The starting design is a 123-residue nanobody directed at VDG1235_2232, a UPF0235 protein from Verrucomicrobiota.

Target sequence: MPSSPTSQHILSVKVLPNASRSEIAGWLEDGSLKIRIQSPPQDGKANKALIAFLAKETGVSKNQISIARGETSRQKLIAFERLSSSQWQRLPRP

Starting binder: QVQLVESGGGLAQAGGSLRLSCAASGRKLSPYTTAWFRQPPGKEREFVAAGFGSLGITYYADSVKGRFTISRDNAKNTVYLQMNSLKPEDTAVYYCAAAVLFGNTEPELFDYWGQGTQVTVSS

Modelled complex:
Amino acid sequence: MPSSPTSQHILSVKVLPNASRSEIAGWLEDGSLKIRIQSPPQDGKANKALIAFLAKETGVSKNQISIARGETSRQKLIAFERLSSSQWQRLPRP
Amino acid sequence: QVQLVESGGGLAQAGGSLRLSCAASGRKLSPYTTAWFRQPPGKEREFVAAGFGSLGITYYADSVKGRFTISRDNAKNTVYLQMNSLKPEDTAVYYCAAAVLFGNTEPELFDYWGQGTQVTVSS
Repeated sequence: MPSSPTSQHILSVKVLPNASRSEIAGWLEDGSLKIRIQSPPQDGKANKALIAFLAKETGVSKNQISIARGETSRQKLIAFERLSSSQWQRLPRP
Repeated sequence: QVQLVESGGGLAQAGGSLRLSCAASGRKLSPYTTAWFRQPPGKEREFVAAGFGSLGITYYADSVKGRFTISRDNAKNTVYLQMNSLKPEDTAVYYCAAAVLFGNTEPELFDYWGQGTQVTVSS
């Protein structure tokens, strides 16, 4: 992972689809953020909803967020472009 | 909750070596980013080295590349900084830090911090 010239940050998440509402459900012991998503488990729909949810929670735009690993897995690595400390601080502390 | 405690600081001569340790308790560090920062006298805290958890990647500030090595012993839940070819400019308080985010060396994005250990390098 690159240093100060790069703006990319990686977050490990665990996604629980088919939830009654989208919400952060806490931090797991492995450093993953557990996220419930109000969307069917079909990977394309849940992934779009996850990106939209993370954009809203952090204040970054959707085009700053991508799935670096695990597109078809509930365990994913999410990449953020240009994530500031104030945007990070919108999430619950680990 | 994670608690970090640094040790292994002290006095060294230029050209010498020291090995810093950062023992963690409360949670296993293996999936986390771990990093060393330092604060030289009268200066702001600066990045030294990072290990990016499950990504298996290490990264170093230019000023320490080739001289310092970050490593980890998961069984002891401990992170190390091997410091070789020490220079007087390496004099600083060294801090261990941990984060859930990977890829960034900004101190504001680190979630857990130790209290620091002094390293002094004389000419």

All structures and effects on binding are computational judgments based on a predicted interface, and none is measured. Numbering is sequential along each chain, with no antibody scheme applied.

The binder sits mainly on CDR3. Its V100, L101 and L109 surround target W88, while its F102 pairs backbone to backbone with target I10 in a strand. CDR1 lies against target E29 through G31, and the binder's D111 and Y112 meet the target's terminal P94.

## Step 1: S54L+L109F

Binder S54, in CDR2, has no steady contact, while L109 touches target H9, S85 and W88. Introduced into the starting design, S54L+L109F produces a predicted gain in binding and becomes the current lead. F109 additionally reaches target L83 and S84, and L54 grazes target R69 and L77. The broader ring plausibly covers this patch better, though neither replacement is tested alone.

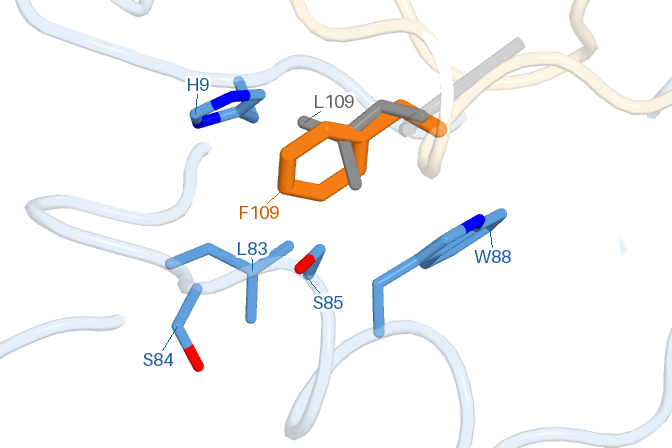
L109F beside target H9, L83, S84, S85 and W88, with the old side chain gray, the new one orange and target residues blue. Each close-up shows one of several predicted models, with close polar atoms joined by dashes; some don't hold up in repeat predictions, and the text doesn't count them.

## Step 2: T105I+F109Y

In CDR3, T105 hydrogen-bonds to the target's S3 backbone and touches P5, while F109 covers the W88 patch. Predicted binding after T105I+F109Y deteriorates. I105 loses the hydrogen bond, and Y109 bonds to the target's L83 and S85 backbone but leaves H9. Either loss could be responsible.

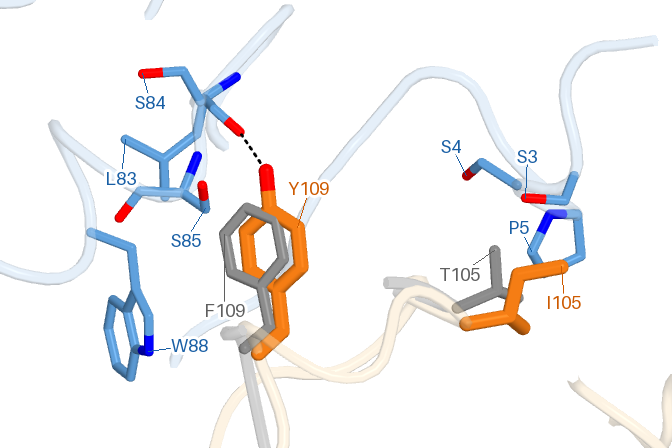
F109Y and T105I with target S3 to P5, L83 to S85 and W88.

## Step 3: F102L

Binder F102 rests against target I10 and bonds to its backbone. Compared with the current lead, the F102L variant is predicted to bind tighter, and it takes over. L102 keeps both interactions, so the contacts leave the gain unexplained. A smaller aliphatic side chain may simply fit more easily beside the strand.

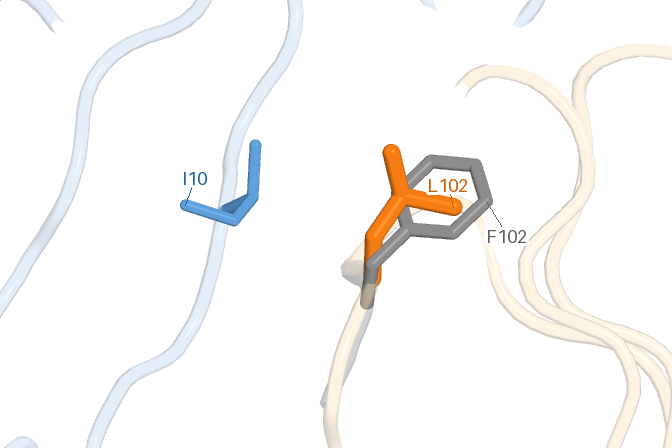
F102L next to target I10.

## Step 4: V100A

Binder V100 nestles among target W27, G31, W88 and P94. The V100A variant is expected to bind less strongly. Alanine retains only W27 and P94, suggesting that valine's two methyl groups help fill this largely nonpolar site.

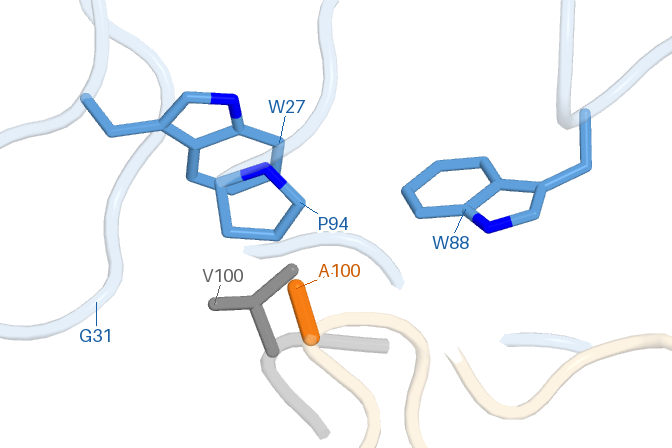
V100A among target W27, G31, W88 and P94.

## Step 5: R27Q+D111Y

In CDR1, R27 lies against target E29, while D111 in CDR3 touches target P94. Computed binding after R27Q+D111Y is far worse than that of the current lead. Y111 adds contacts with target W88 and R93, but Q27 has no steady partner. Removing a positive charge near E29 may hurt, as may the added bulk at 111.

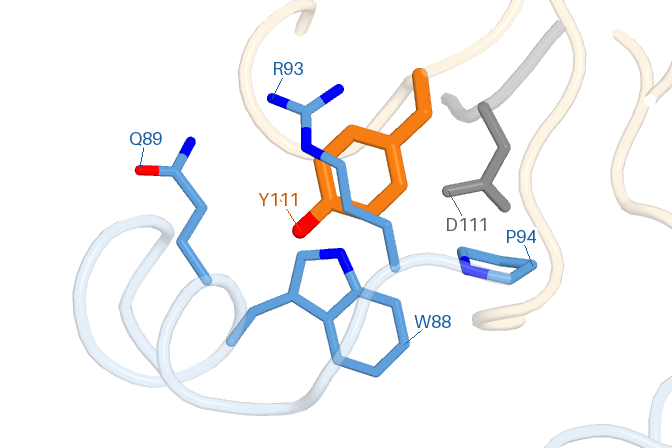
D111Y with target W88, Q89, R93 and P94.

## Step 6: F52L+V100L

F52, in CDR2, touches target P5, and V100 sits between the target's W27 and W88. Introduced into the current lead, F52L+V100L produces a large predicted loss in binding. L52 lets go of P5, and L100 loses W88 despite being larger. Shape may therefore matter at 100, although the two effects cannot be separated.

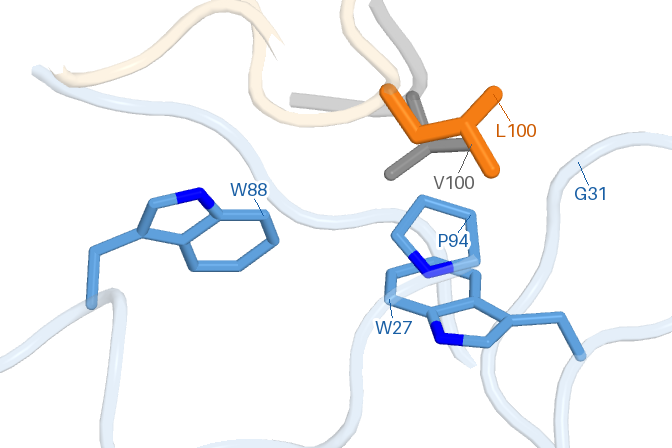
V100L with target W27, G31, W88 and P94.

## Step 7: R27Y+L54I+G103P+T105R

Binder R27 and T105 touch target E29 and P5, respectively. Binder L54 grazes target S12, R69 and L77, and G103, in CDR3, grazes target P5, Q8 and H9. Modelled binding after these replacements deteriorates sharply. I54 meets target S12, P103 bonds to H9 and R105 reaches S4, but Y27 leaves E29 and the binder's L102 stops packing against I10. Proline may distort the neighboring loop, one of several possible causes.

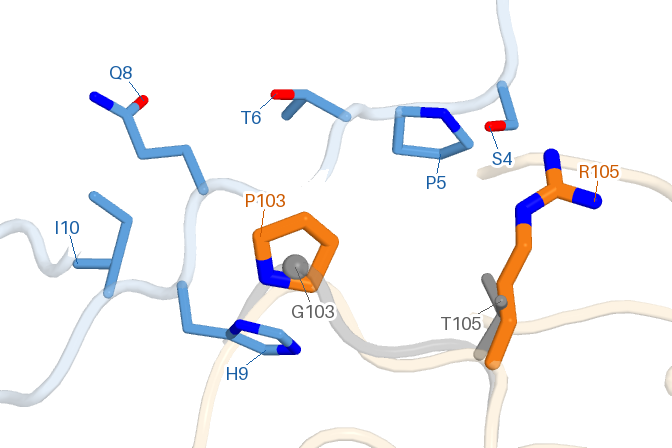
G103P and T105R with target S4 to T6 and Q8 to I10.

## Step 8: Y59W

Y59, in CDR2, rests on target P5. Against the current lead, the Y59W variant is predicted to bind more weakly. Tryptophan adds target S4, but the binder's R27 and Y32 lose their interactions with E29. The larger ring may shift the binder at CDR1's expense.

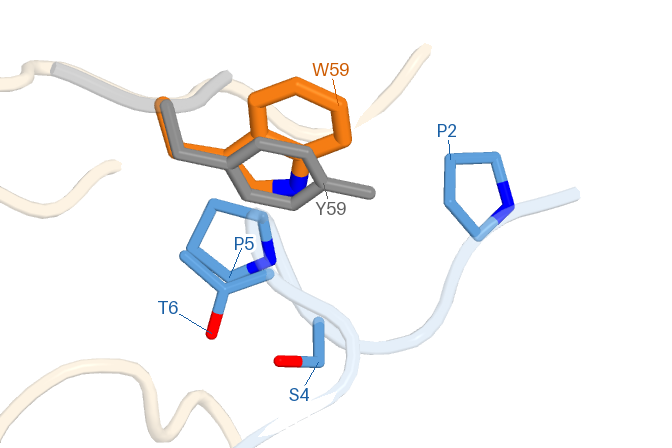
Y59W near target P2, S4, P5 and T6.

## Step 9: L55I+L101I

L55, in CDR2, touches target I10, and L101, in CDR3, touches target H9, L11 and W88. The L55I+L101I variant is expected to bind less strongly. I55 loses I10, and I101 loses L11. Since hydrophobicity hardly changes, branching nearer the backbone probably suits one or both sites poorly.

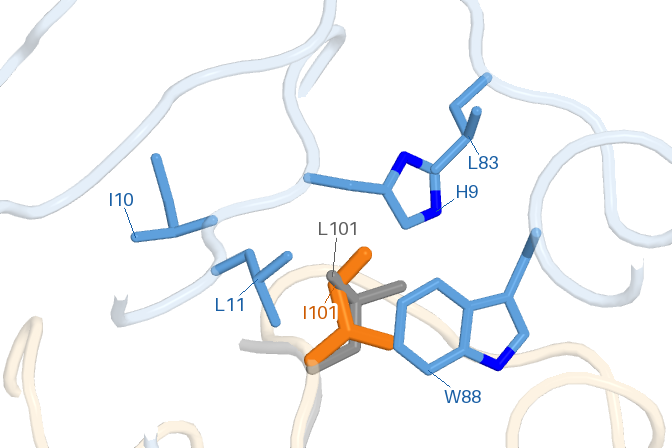
L101I with target H9, I10, L11, L83 and W88.

## Step 10: K28T+P31N+F52Y+G103N

In CDR1, K28 has no steady partner and P31 touches target D30. Binder F52 rests on target P5, while G103 only brushes P5, Q8 and H9. Predicted binding after these replacements is better than that of the current lead, and all four are carried forward.

N103 hydrogen-bonds with target S4 and the Q8 backbone, and nearby T105 pairs with the target's S3 backbone. Y52 keeps P5, while T28 and N31 make only light contact. A better polar fit to the target's N-terminal segment may contribute, but no single replacement can be credited.

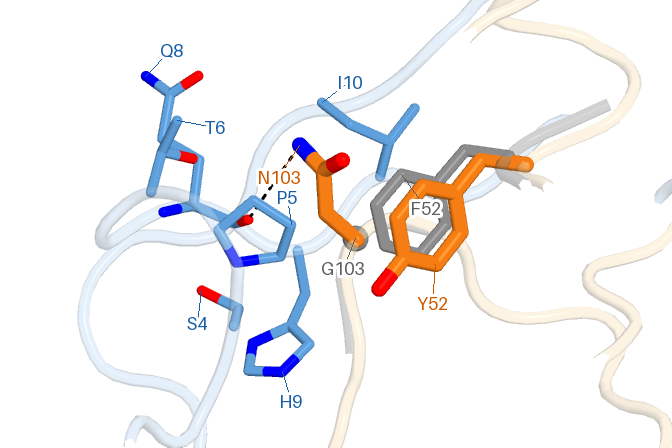
G103N and F52Y with target S4 to T6 and Q8 to I10.

## Step 11: V100L+T105N

Binder V100 occupies its site beside target W27, and T105 now bonds to the target backbone at P2 and S3. Introduced into the current lead, V100L+T105N produces a large computed loss in binding. L100 loses target G31, and N105 merely brushes target S4 and P5. Both a leucine misfit and the missing hydrogen bonds are plausible causes.

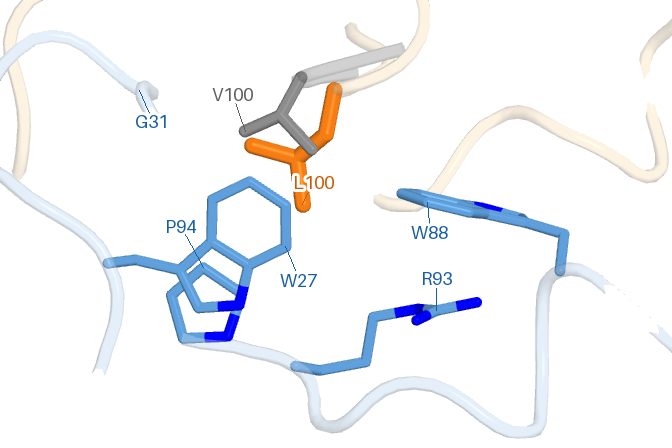
V100L among target W27, G31, W88, R93 and P94.

## Step 12: N31D+V100P+L101V+T105L

Binder N31 grazes target D30, V100 and L101 flank target W88, and T105 holds target P2 and S3. Predicted binding after these replacements deteriorates greatly. The binder cannot be placed reliably, so its new contacts are unknown. Altering two central residues while putting an acid near D30 may be too disruptive.

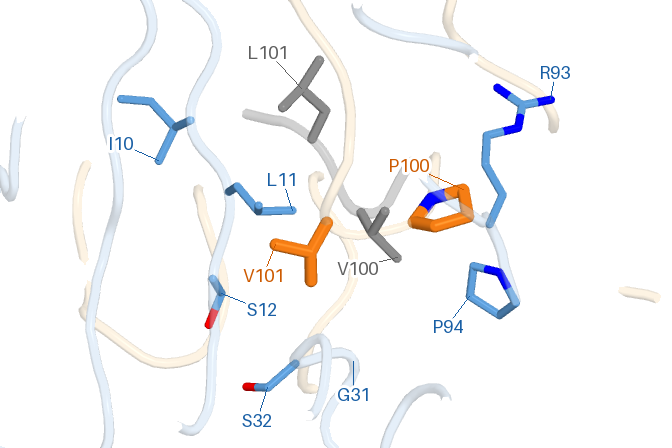
L101V and V100P with target I10 to S12, G31, S32, R93 and P94.

## Step 13: R27Y

Binder R27 now only skims target E29 and P94. Compared with the current lead, the R27Y variant is predicted to bind far more weakly. Y27 finds no steady partner, and the binder's Y32 loses its bond to the E29 backbone. Arginine may supply electrostatic attraction to this acidic loop even without close packing.

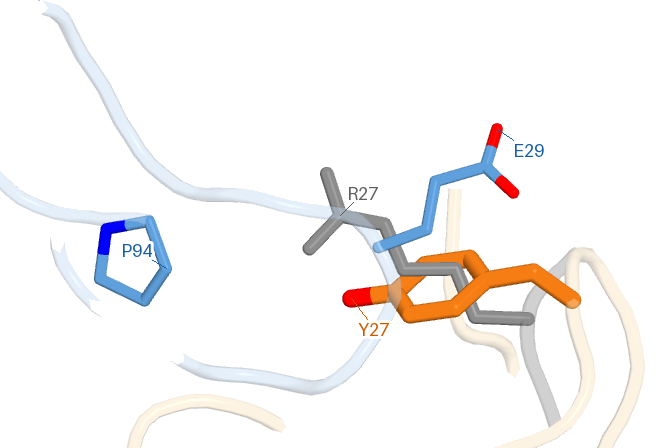
R27Y near target E29 and P94.

## Step 14: Y52D

Binder Y52 lies against target P5. The Y52D variant is expected to bind about as strongly, and the current lead is retained. D52 leaves P5, and backbone hydrogen bonds from binder N103 to target S4 and from T105 to S3 disappear. These interactions therefore seem dispensable here.

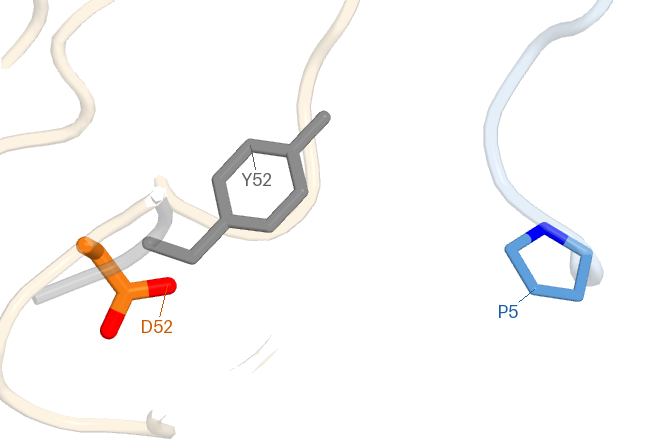
Y52D beside target P5.

## Step 15: L102F

Binder L102 contacts target I10 through packing and a backbone hydrogen bond. Modelled binding after L102F is worse than that of the current lead. F102 preserves both interactions, though losses elsewhere include binder L54's contact with target L77. The result agrees with step 3 and suggests that the ring is harder to accommodate.

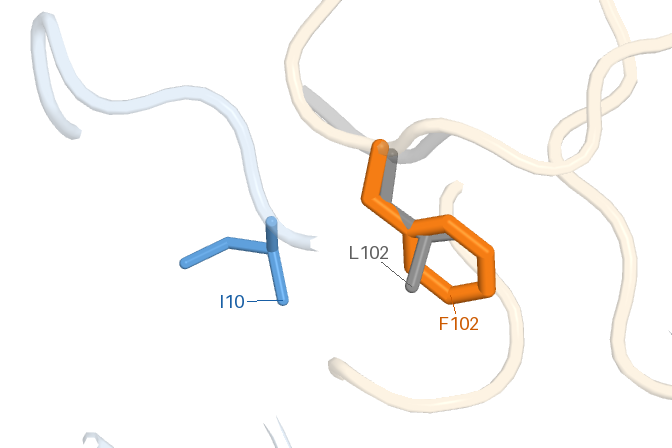
L102F next to target I10.

## Step 16: Y32N+L54M+L102H+F109W

Binder Y32 bonds to the target's E29 backbone and touches D30 and G31. Binder L54, L102 and F109 meet target L77, I10 and the W88 patch, respectively. Introduced into the current lead, these replacements produce a large predicted loss in binding. M54 keeps L77, but N32 only grazes G31, H102 abandons I10 for H9, and W109 loses L83. Losing the bonds to both E29 and I10 is a plausible cause.

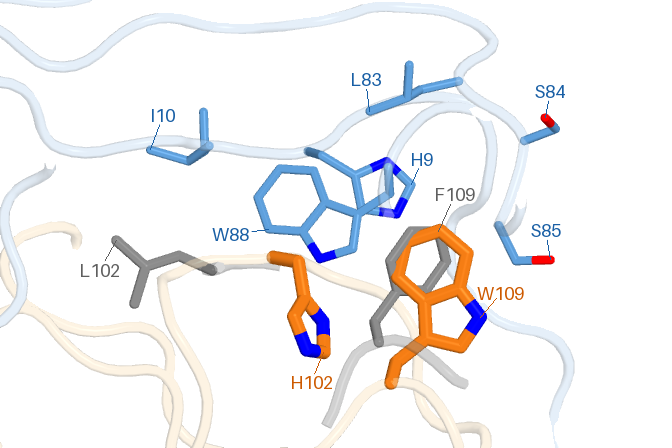
F109W and L102H with target H9, I10, L83 to S85 and W88.

## What the target favors

The best design is that of step 10, which carries K28T+P31N+F52Y+S54L+F102L+G103N+L109F. It is predicted to bind far better than the start, with a confidently modelled interface.

Final binder: QVQLVESGGGLAQAGGSLRLSCAASGRTLSNYTTAWFRQPPGKEREFVAAGYGLLGITYYADSVKGRFTISRDNAKNTVYLQMNSLKPEDTAVYYCAAAVLLNNTEPEFFDYWGQGTQVTVSS

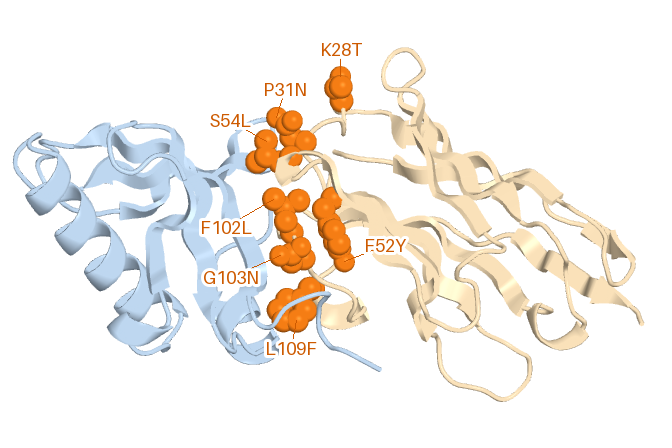
The final complex, with the target pale blue, the binder pale orange and side chains that differ from the start as orange spheres.

The predictions favor a closely fitted hydrophobic CDR3 against target W27, W88 and the H9 to L11 strand. Single replacements support valine over alanine at binder position 100, leucine over phenylalanine at 102, and arginine over tyrosine at 27, near the target's acidic loop.

Combined replacements give less direct support to leucine at binder positions 55 and 101 and phenylalanine at 109. They also point to Y32, N103 and T105 as hydrogen-bonding partners for the target backbone. Position 52 appears tolerant.

The predictions discourage resizing the binder's V100, enlarging Y59, removing the charge at 27, or breaking the bonds to the target's I10 and E29 backbone. Added contacts from bulkier residues often accompany weaker predicted binding, so preserving this fit seems to matter more than touching more of the target.